# Reading a helical surface with a nanobody

The target is a four helix bundle protein from *Chitinophaga*, and the sequence used here may be just one domain of it.

Target sequence: MFGIRTVKLFLYMKKKGTEQVLMRQLLKSGTSIGANIEEAVGASSQRDFIYKLDISCRETRETIFWLKLLRDTQILEQKIAASMLKDSEELARIIGSIQKSIKSRNNKTTPNS

The binder is a nanobody of 119 residues, numbered sequentially along its chain rather than by an antibody convention.

Starting nanobody: QVQLQESGGGLVQAGGSLRLSCAASGTTISKNVMGWYRQAPGKQREWVAGILIDGSTNYADFVKGRFTISRDNAKNTVFLQMNSLKPEDTAVYYCNRFTPATLFGIAPWGKGTQVTVSS

The predicted pose of the binder on its target:
């Protein structure tokens, strides 16, 4: 939903002739989330999994930043921005909860007890 | 082609237990990162528990040792054992693969299974 929506939003805004510099930043960060999740799925170790998840988390936070900027400068319509922010914030919470759990468990077992 | 079917929900008193099942077809659960998620009315979906390919398990903070995720690779099924249930656990519970297709809505979420915990 979110990655596809990011591409569709970019194509829609490009068709309207909207300033492309900021929209290209949104496209880059929004699509990078999916690429890093796909790499995490293929990871052979928990360490590699969390490493790729960390990248996805940063890209999700960056995507939220760009969406807010485009909303607050009125380049992106308020209803579209609100919908995309809701989805991106849900994704950030899911990824963040998984990261927190793995890092917390590793701290508890790190002494190799 | 990948199909995940949640079951085992129902109405239970606070302090009670339920065991959720997620039967998979079109994919091998042991080769995927699998997770349980939940969504209460008017709230956003949140992650509950996960089981990685190597079998290691992780849980959200609110679980606090009350839930256990597991899998039976021979039955291609993921489970969520839920003990000491609280009214705050009332939600529709979903299982899914941790993939871009699922997380970005290309592959839809299943119908889920309703868990209702009465006080």
């Amino acid at each position: 939903m979110f990655g596809i929506r990011t591409v569709k939003l970019f194509l829609y805004m490009k068709k309207k002739g909207t300033e492309q510099v900021l929209m290209r930043q949104l496209l880059k960060s929004g699509t990078s989330i999916g690429a890093n999740i796909e790499e995490a799925v293929g990871a052979s170790s928990q360490r590699d999994f969390i490493y790729k998840l960390d990248i996805s988390c940063r890209e999700t936070r960056e995507t939220i930043f760009w969406l807010k900027l485009l909303r607050d400068t009125q380049i992106l319509e308020q209803k579209i921005a609100a919908s995309m922010l809701k989805d991106s914030e849900e994704l950030a919470r899911i990824i963040g909860s998984i990261q927190k759990s793995i890092k917390s468990r590793n701290n508890k077992t790190t002494p190799n007890s | 082609q990948v199909q995940l079917q949640e079951s085992g929900g129902g109405l239970v008193q606070a302090g009670g237990s339920l065991r959720l099942s997620c039967a998979a077809s079109g994919t091998t659960i042991s080769k995927n990162v699998m997770g349980w998620y939940r969504q209460a009315p008017g709230k956003q979906r949140e992650w509950v528990a996960g089981i990685l390919i190597d079998g290691s398990t992780n849980y959200a903070d609110f679980v606090k040792g009350r839930f256990t995720i597991s899998r039976d690779n021979a039955k291609n099924t993921v489970f969520l054992q839920m003990n000491s249930l609280k009214p705050e656990d009332t939600a529709v519970y979903y299982c899914n693969r941790f993939t871009p297709a699922t997380l970005f809505g290309i592959a839809p979420w299943g119908k889920g299974t309703q868990v209702t915990v009465s006080s």

The site lies mainly on helical stretches of the target, around Gly30 to Leu53 and Met84 to Arg105. Hydrophobic residues such as Ile37, Phe49, Ile94 and Ile98 sit among polar and charged ones. The nanobody meets them with its framework and its three binding loops, CDR1, CDR2 and CDR3.

Every structure and binding change here is computed by a structure prediction model, not measured. Each round makes substitutions in the running best, initially the starting nanobody, and is compared with it.

## Round 1: D54L and N58L

With D54L and N58L, both in CDR2, predicted binding is stronger. Asp54 had no consistent partner, while Leu54 grazes the target's Ser44. Leu58 rests against the target's Ile102, as Asn58 did, but offers it a hydrocarbon surface in place of a polar amide. That match may help, though the two effects cannot be separated. Both leucines enter the running best.

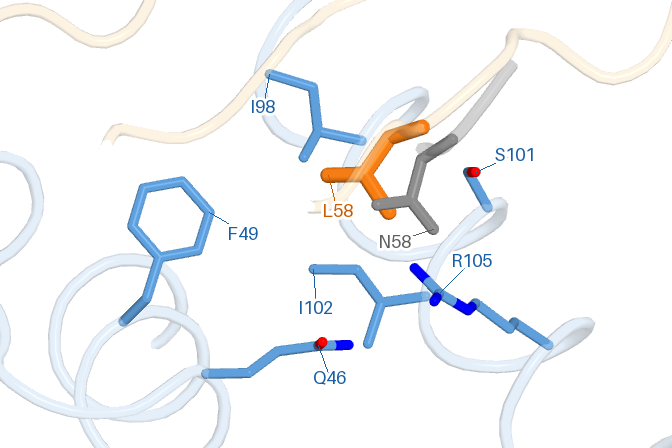
N58L near the target's Phe49, Ser101 and Ile102, with the old side chain gray, the new one orange and target residues blue. In every panel, a dashed line is a polar contact in that particular model; the discussion ignores those that don't recur across predictions.

## Round 2: S56N, Y59L and P100L

Combining S56N and Y59L in CDR2 with P100L in CDR3 weakens predicted binding. Asn56 still brushes the target's Gln46 but no longer Arg105, and Leu59 preserves the backbone hydrogen bond to the target's Ser101. Position 100 changes more: proline touched the target's Met1, Gly34, Ile37 and Glu38, whereas leucine meets Phe2 and Gly34. A poorer CDR3 fit is plausible, but any of the three could contribute.

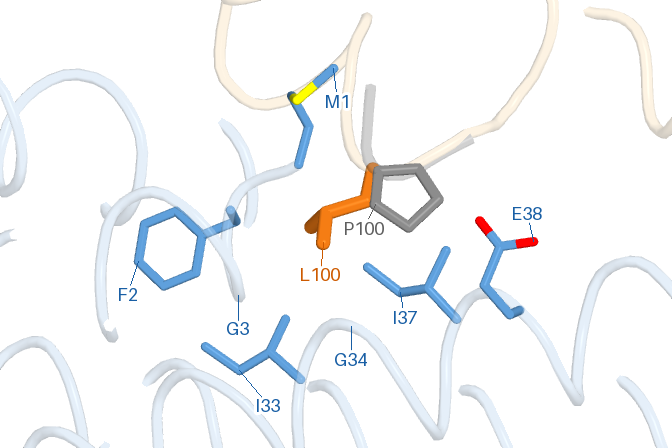
P100L beside the target's Phe2, Gly34, Ile37 and Glu38.

## Round 3: L52F

L52F enlarges a CDR2 side chain, and predicted binding is weaker. Leucine and phenylalanine both lie against the target's Phe49, so the contacts do not explain the drop. Perhaps a rigid ring fits this space less comfortably than a branched aliphatic chain.

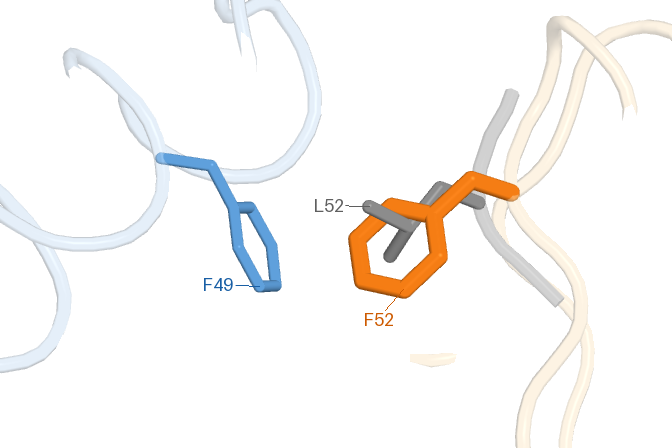
L52F next to the target's Phe49.

## Round 4: T102E

T102E puts a negative charge in CDR3, and predicted binding strengthens. Neither threonine nor glutamate holds a lasting contact with the target, and the binder's Phe104 even loses its contact with the target's Ile33. The contacts leave this gain unexplained. Glu102 joins the running best.

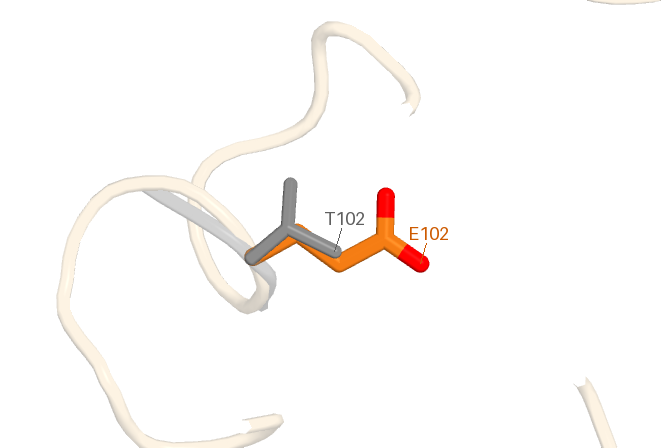
T102E, with no target residue near enough to be drawn.

## Round 5: L58Q

After L58Q in CDR2, predicted binding is weaker. Glutamine stays against the target's Ile102 and adds a hydrogen bond to Ser101. An amide must give up bonds to water to make such a contact, however, so the net benefit can be small. This position seems to value leucine's hydrophobic surface more, and Leu58 stays.

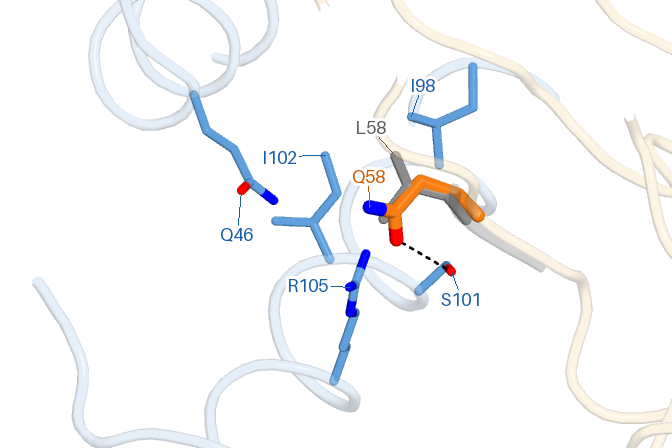
L58Q near the target's Ser101 and Ile102.

## Round 6: L52Y, P100H and A101L

L52Y in CDR2, together with P100H and A101L in CDR3, makes predicted binding much weaker. The nanobody shifts on the target. Tyr52 keeps the target's Phe49 but not Gln46, and His100 finds no stable partner where proline met Gly34 and Ile37. Residue 101 moves from skimming the target's Met1 and Phe2 to skimming Leu91 and Ile94.

The binder's Leu58 picks up the target's Ser101 and Arg105, evidently without compensating. All three new side chains are larger, so crowding may drive the shift.

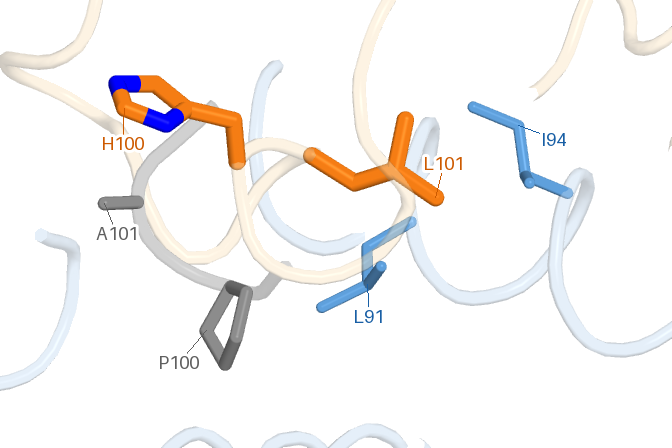
P100H and A101L near the target's Leu91 and Ile94, with the old binder laid onto the new pose.

## Round 7: V33N

Predicted binding is much weaker with V33N in CDR1. Val33 nestles against the target's Val41 and Phe49, but with asparagine the model cannot place the nanobody reliably. The two side chains are similar in size, which points to polarity: these hydrophobic neighbors offer an amide no side-chain hydrogen bonds.

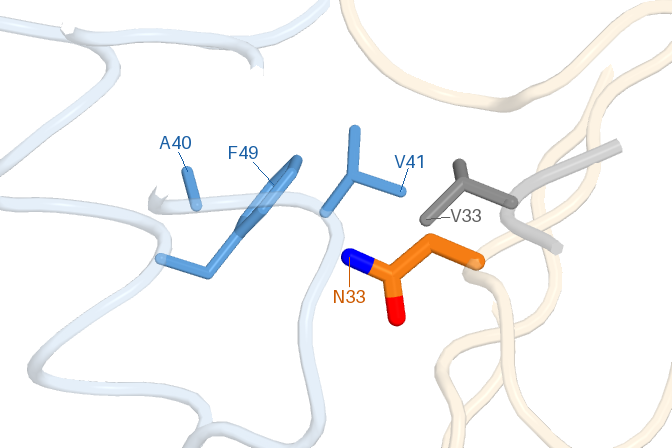
V33N beside the target's Ala40, Val41 and Phe49.

## Round 8: F104D

F104D in CDR3 also leaves predicted binding far weaker. Phe104 lay against the target's Phe2 and Asp87, and the variant has no dependable docking arrangement. Aspartate removes a broad nonpolar surface and could bring a negative charge close to that acidic target residue. Either might account for the loss.

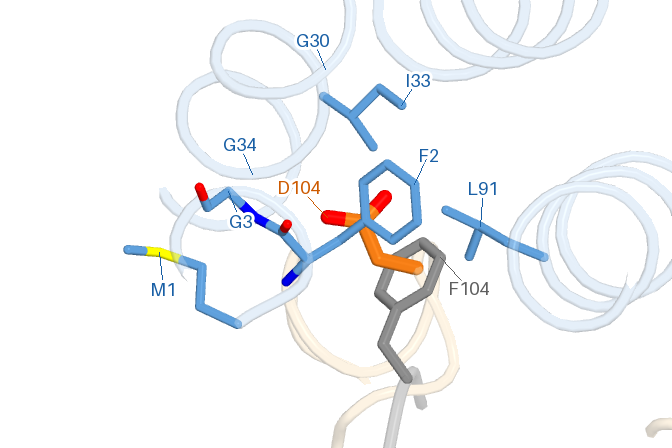
F104D near the target's Phe2, Ile33 and Leu91, with the variant laid onto the earlier design's pose.

## Round 9: L52I, P100G and A101S

With L52I in CDR2 and P100G and A101S in CDR3, predicted binding is much stronger. Ile52 retains leucine's contacts with the target's Gln46 and Phe49. Gly100 trades proline's contacts with the target's Gly34 and Ile37 for a backbone hydrogen bond to Glu38, which Ser101 also touches lightly. Unlike proline, glycine has a backbone NH to donate, and its flexibility may let the loop settle.

Elsewhere, the binder's Arg45 gains close contact with the target's Glu90, Leu58 with Phe49, and Phe98 with Ile94, while the binder's Asp61 loses its salt bridge to the target's Lys100. The credit belongs to the substitutions as a set, and all three pass into the running best.

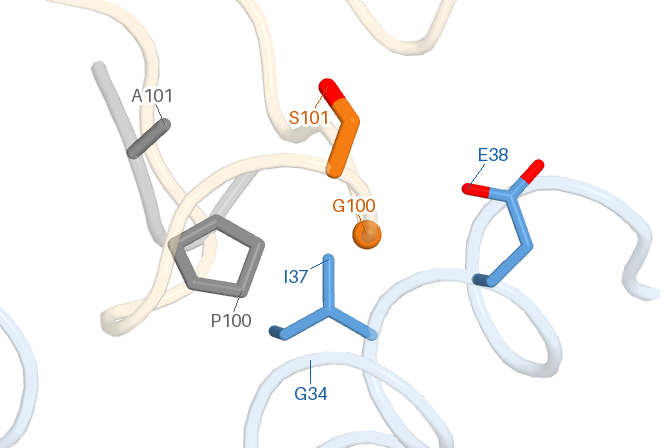
P100G and A101S near the target's Gly34, Ile37 and Glu38, with the old binder laid onto the new pose.

## Round 10: Y59F

Y59F removes a hydroxyl in CDR2, and predicted binding is about the same. The backbone hydrogen bond to the target's Ser101 fades to a light touch, while the binder's Ser56 and Asp61 gain contacts with the target's Gln46 and Lys100, respectively. The hydroxyl appears dispensable, but the running best keeps Tyr59.

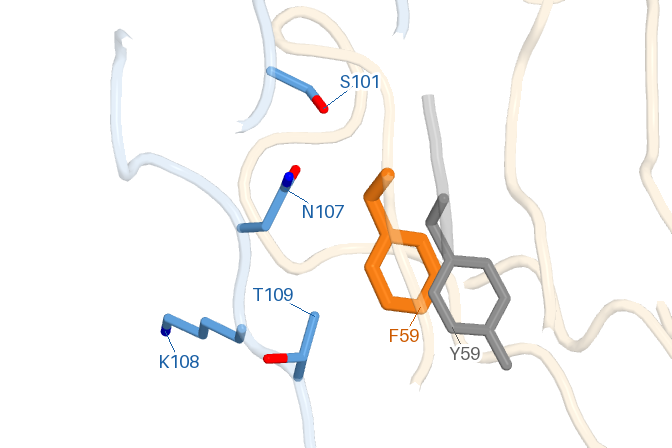
Y59F near the target's Ser101, Asn107, Lys108 and Thr109.

## Round 11: I53F and L103N

Pairing I53F in CDR2 with L103N in CDR3 gives much weaker predicted binding. Ile53 sat against the target's Val41 and Leu103 against Gly30, but the variant's placement is too uncertain to assign new contacts. Extra bulk at 53, lost hydrophobicity at 103, or both could be responsible.

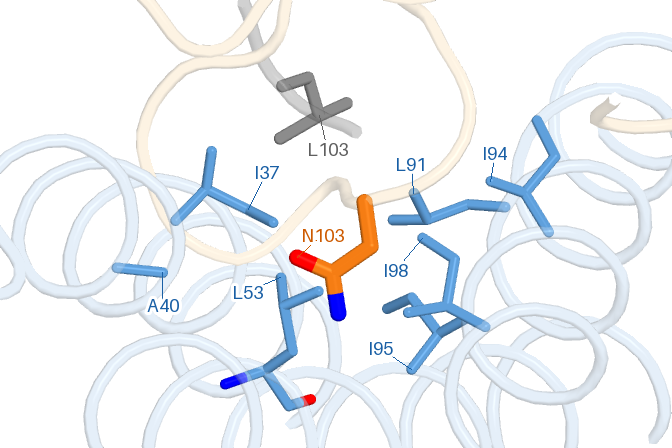
L103N near the target's Ile37, Leu91 and Ile94, with the variant laid onto the earlier design's pose.

## Round 12: T57V, F98Y and G100A

T57V in CDR2, plus F98Y and G100A in CDR3, sharply weakens predicted binding. Again the model finds no convincing arrangement. Thr57 only brushed the target's Arg105, whereas Phe98 fitted among Ile37, Ile94 and Ile98, and Gly100 bonded to Glu38. A hydroxyl among those isoleucines could be costly, as could a methyl that restricts the loop, but neither is tested alone.

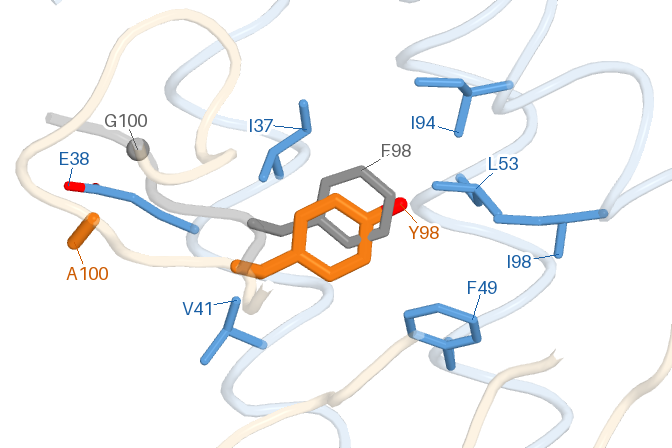
F98Y and G100A near the target's Ile37, Glu38, Ile94 and Ile98.

## Round 13: G100R

G100R in CDR3 yields weaker predicted binding. Arginine leans against the target's Glu38 and forms a salt bridge with it, replacing glycine's backbone hydrogen bond. The binder's Asp61 also regains its salt bridge to the target's Lys100. Exposed charge pairs often contribute little in water, and here they seem worth less than the close backbone approach that glycine allows.

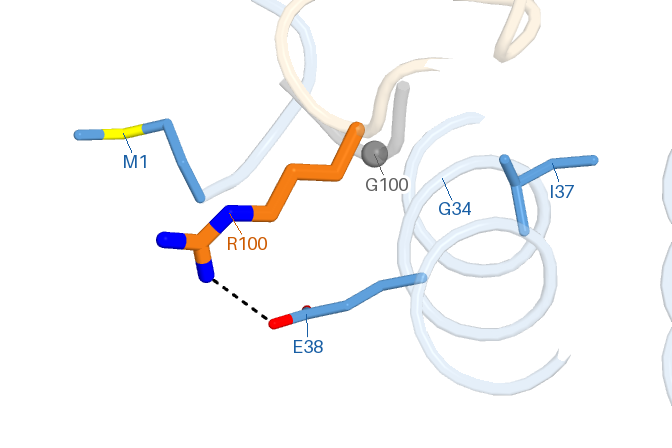
G100R beside the target's Gly34, Ile37 and Glu38.

## Round 14: L54D, L58N and G100V

L54D and L58N restore the original CDR2 residues while G100V alters CDR3, and predicted binding is far weaker. Leu54 lay along the target's Ser44 and Ser45, but aspartate only skims that region. Asn58 keeps the target's Ile102 and hydrogen bonds to Gln46 and Arg105, yet loses Phe49. Val100 meets the target's Met1, Phe2, Gly34 and Ile37 without the bond to Glu38.

The binder's Val33 and Ile53 both lose the target's Val41, and its Arg45 loses close contact with Glu90. The binder's Asp61 pairs with the target's Lys100 and its Phe104 reaches Phe2, but these gains apparently cannot offset the combined losses.

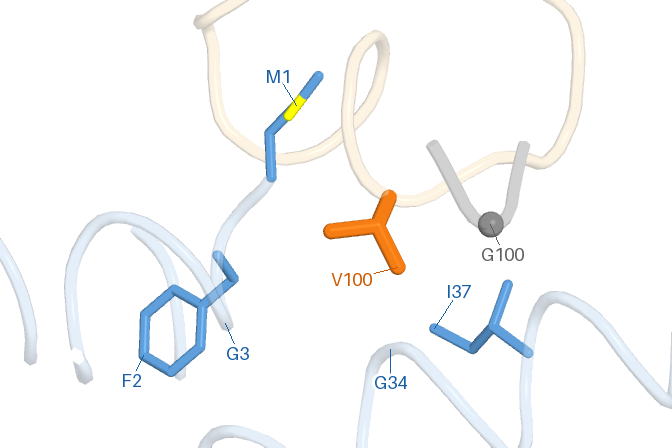
G100V near the target's Met1, Phe2, Gly34 and Ile37, with the old binder laid onto the new pose.

## Round 15: I52L, I53T and F98I

Predicted binding weakens with I52L and I53T in CDR2 and F98I in CDR3. Leu52 keeps the target's Phe49 but loses Gln46, and Thr53 still reaches Val41. The binder's new Ile98 holds the target's Ile37 but not Ile94 or Ile98, and the framework's Trp109 also loses the target's Ile94. Isoleucine may be too small to replace the ring, although the CDR2 substitutions could share the cost.

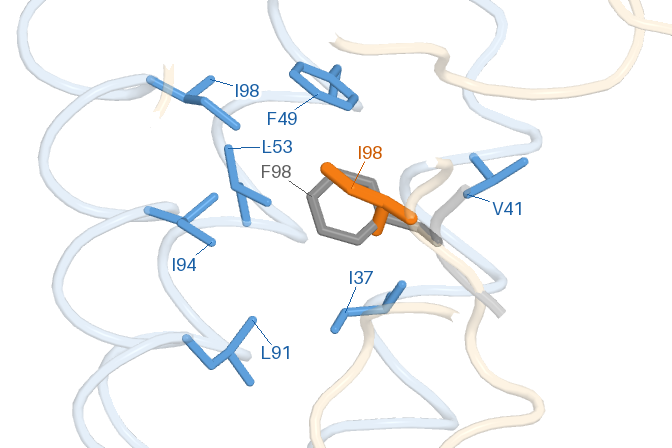
F98I among the target's Ile37, Phe49, Ile94 and Ile98.

## Round 16: I52V

I52V trims one carbon from a CDR2 side chain, and predicted binding is weaker. Valine maintains contact with the target's Phe49 but no longer reaches Gln46. Since phenylalanine also fell short of leucine in round 3, this position appears to favor a medium-sized aliphatic side chain.

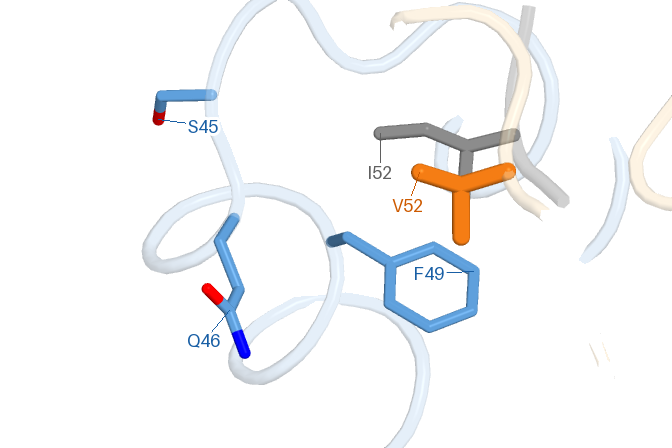
I52V near the target's Ser45, Gln46 and Phe49.

## Round 17: L54Y

L54Y in CDR2 leaves predicted binding essentially unchanged. Tyrosine lies along the target's Ala43 and Ser44 instead of Ser44 and Ser45, and the binder's Leu103 loses contact with the target's Gly30. This target loop seems to accommodate either side chain. The running best keeps Leu54.

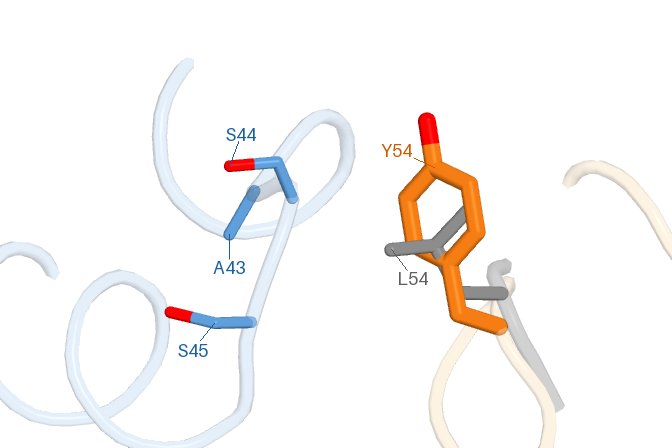
L54Y beside the target's Ala43, Ser44 and Ser45.

## What this target wants from a binder

The best design overall comes from round 9 and carries L52I, D54L, N58L, P100G, A101S and T102E. Its predicted binding is much stronger than the starting nanobody's, and its interface is modelled with confidence.

Final nanobody: QVQLQESGGGLVQAGGSLRLSCAASGTTISKNVMGWYRQAPGKQREWVAGIIILGSTLYADFVKGRFTISRDNAKNTVFLQMNSLKPEDTAVYYCNRFTGSELFGIAPWGKGTQVTVSS

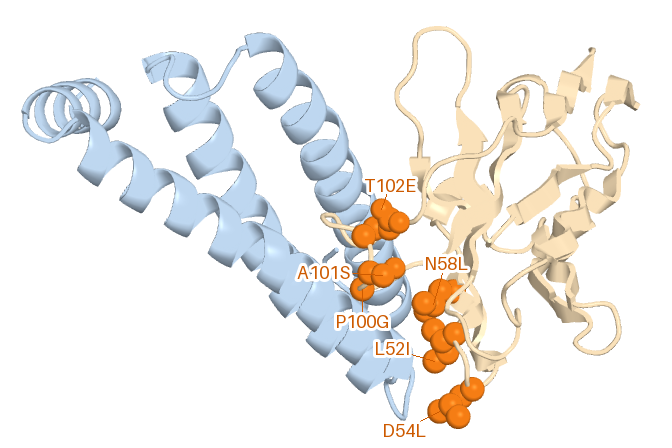
The final complex, with the target pale blue, the binder pale orange and side chains that differ from the start as orange spheres.

The predictions favor well-fitted hydrophobic side chains around the target's Phe49: valine at binder position 33, isoleucine at 52 and leucine at 58, which also covers the target's Ile102. In CDR3, they favor phenylalanine at 104 and glycine at 100, whose backbone bonds to the target's Glu38. The binder's Phe98, set among the target's isoleucines, also looks worth keeping, as do its Ile53 and Leu103, though these were only changed in combinations. Glutamate is favored over threonine at 102 for reasons that remain unclear.

The framework supplies contacts that no substitution tested. Its Tyr37, Trp47 and Trp109 line the target helix bearing Ile94 and Ile98, while its Gln44 and Arg45 pair with the target's Arg93 and Glu90, respectively.

Binder positions 54 and 59 show some tolerance. Elsewhere, the predictions argue against polar replacements at 33, 58 and 104, rings or a shorter chain at 52, and replacing Gly100. On this surface, an added hydrogen bond or salt bridge is not enough to justify giving up a good fit.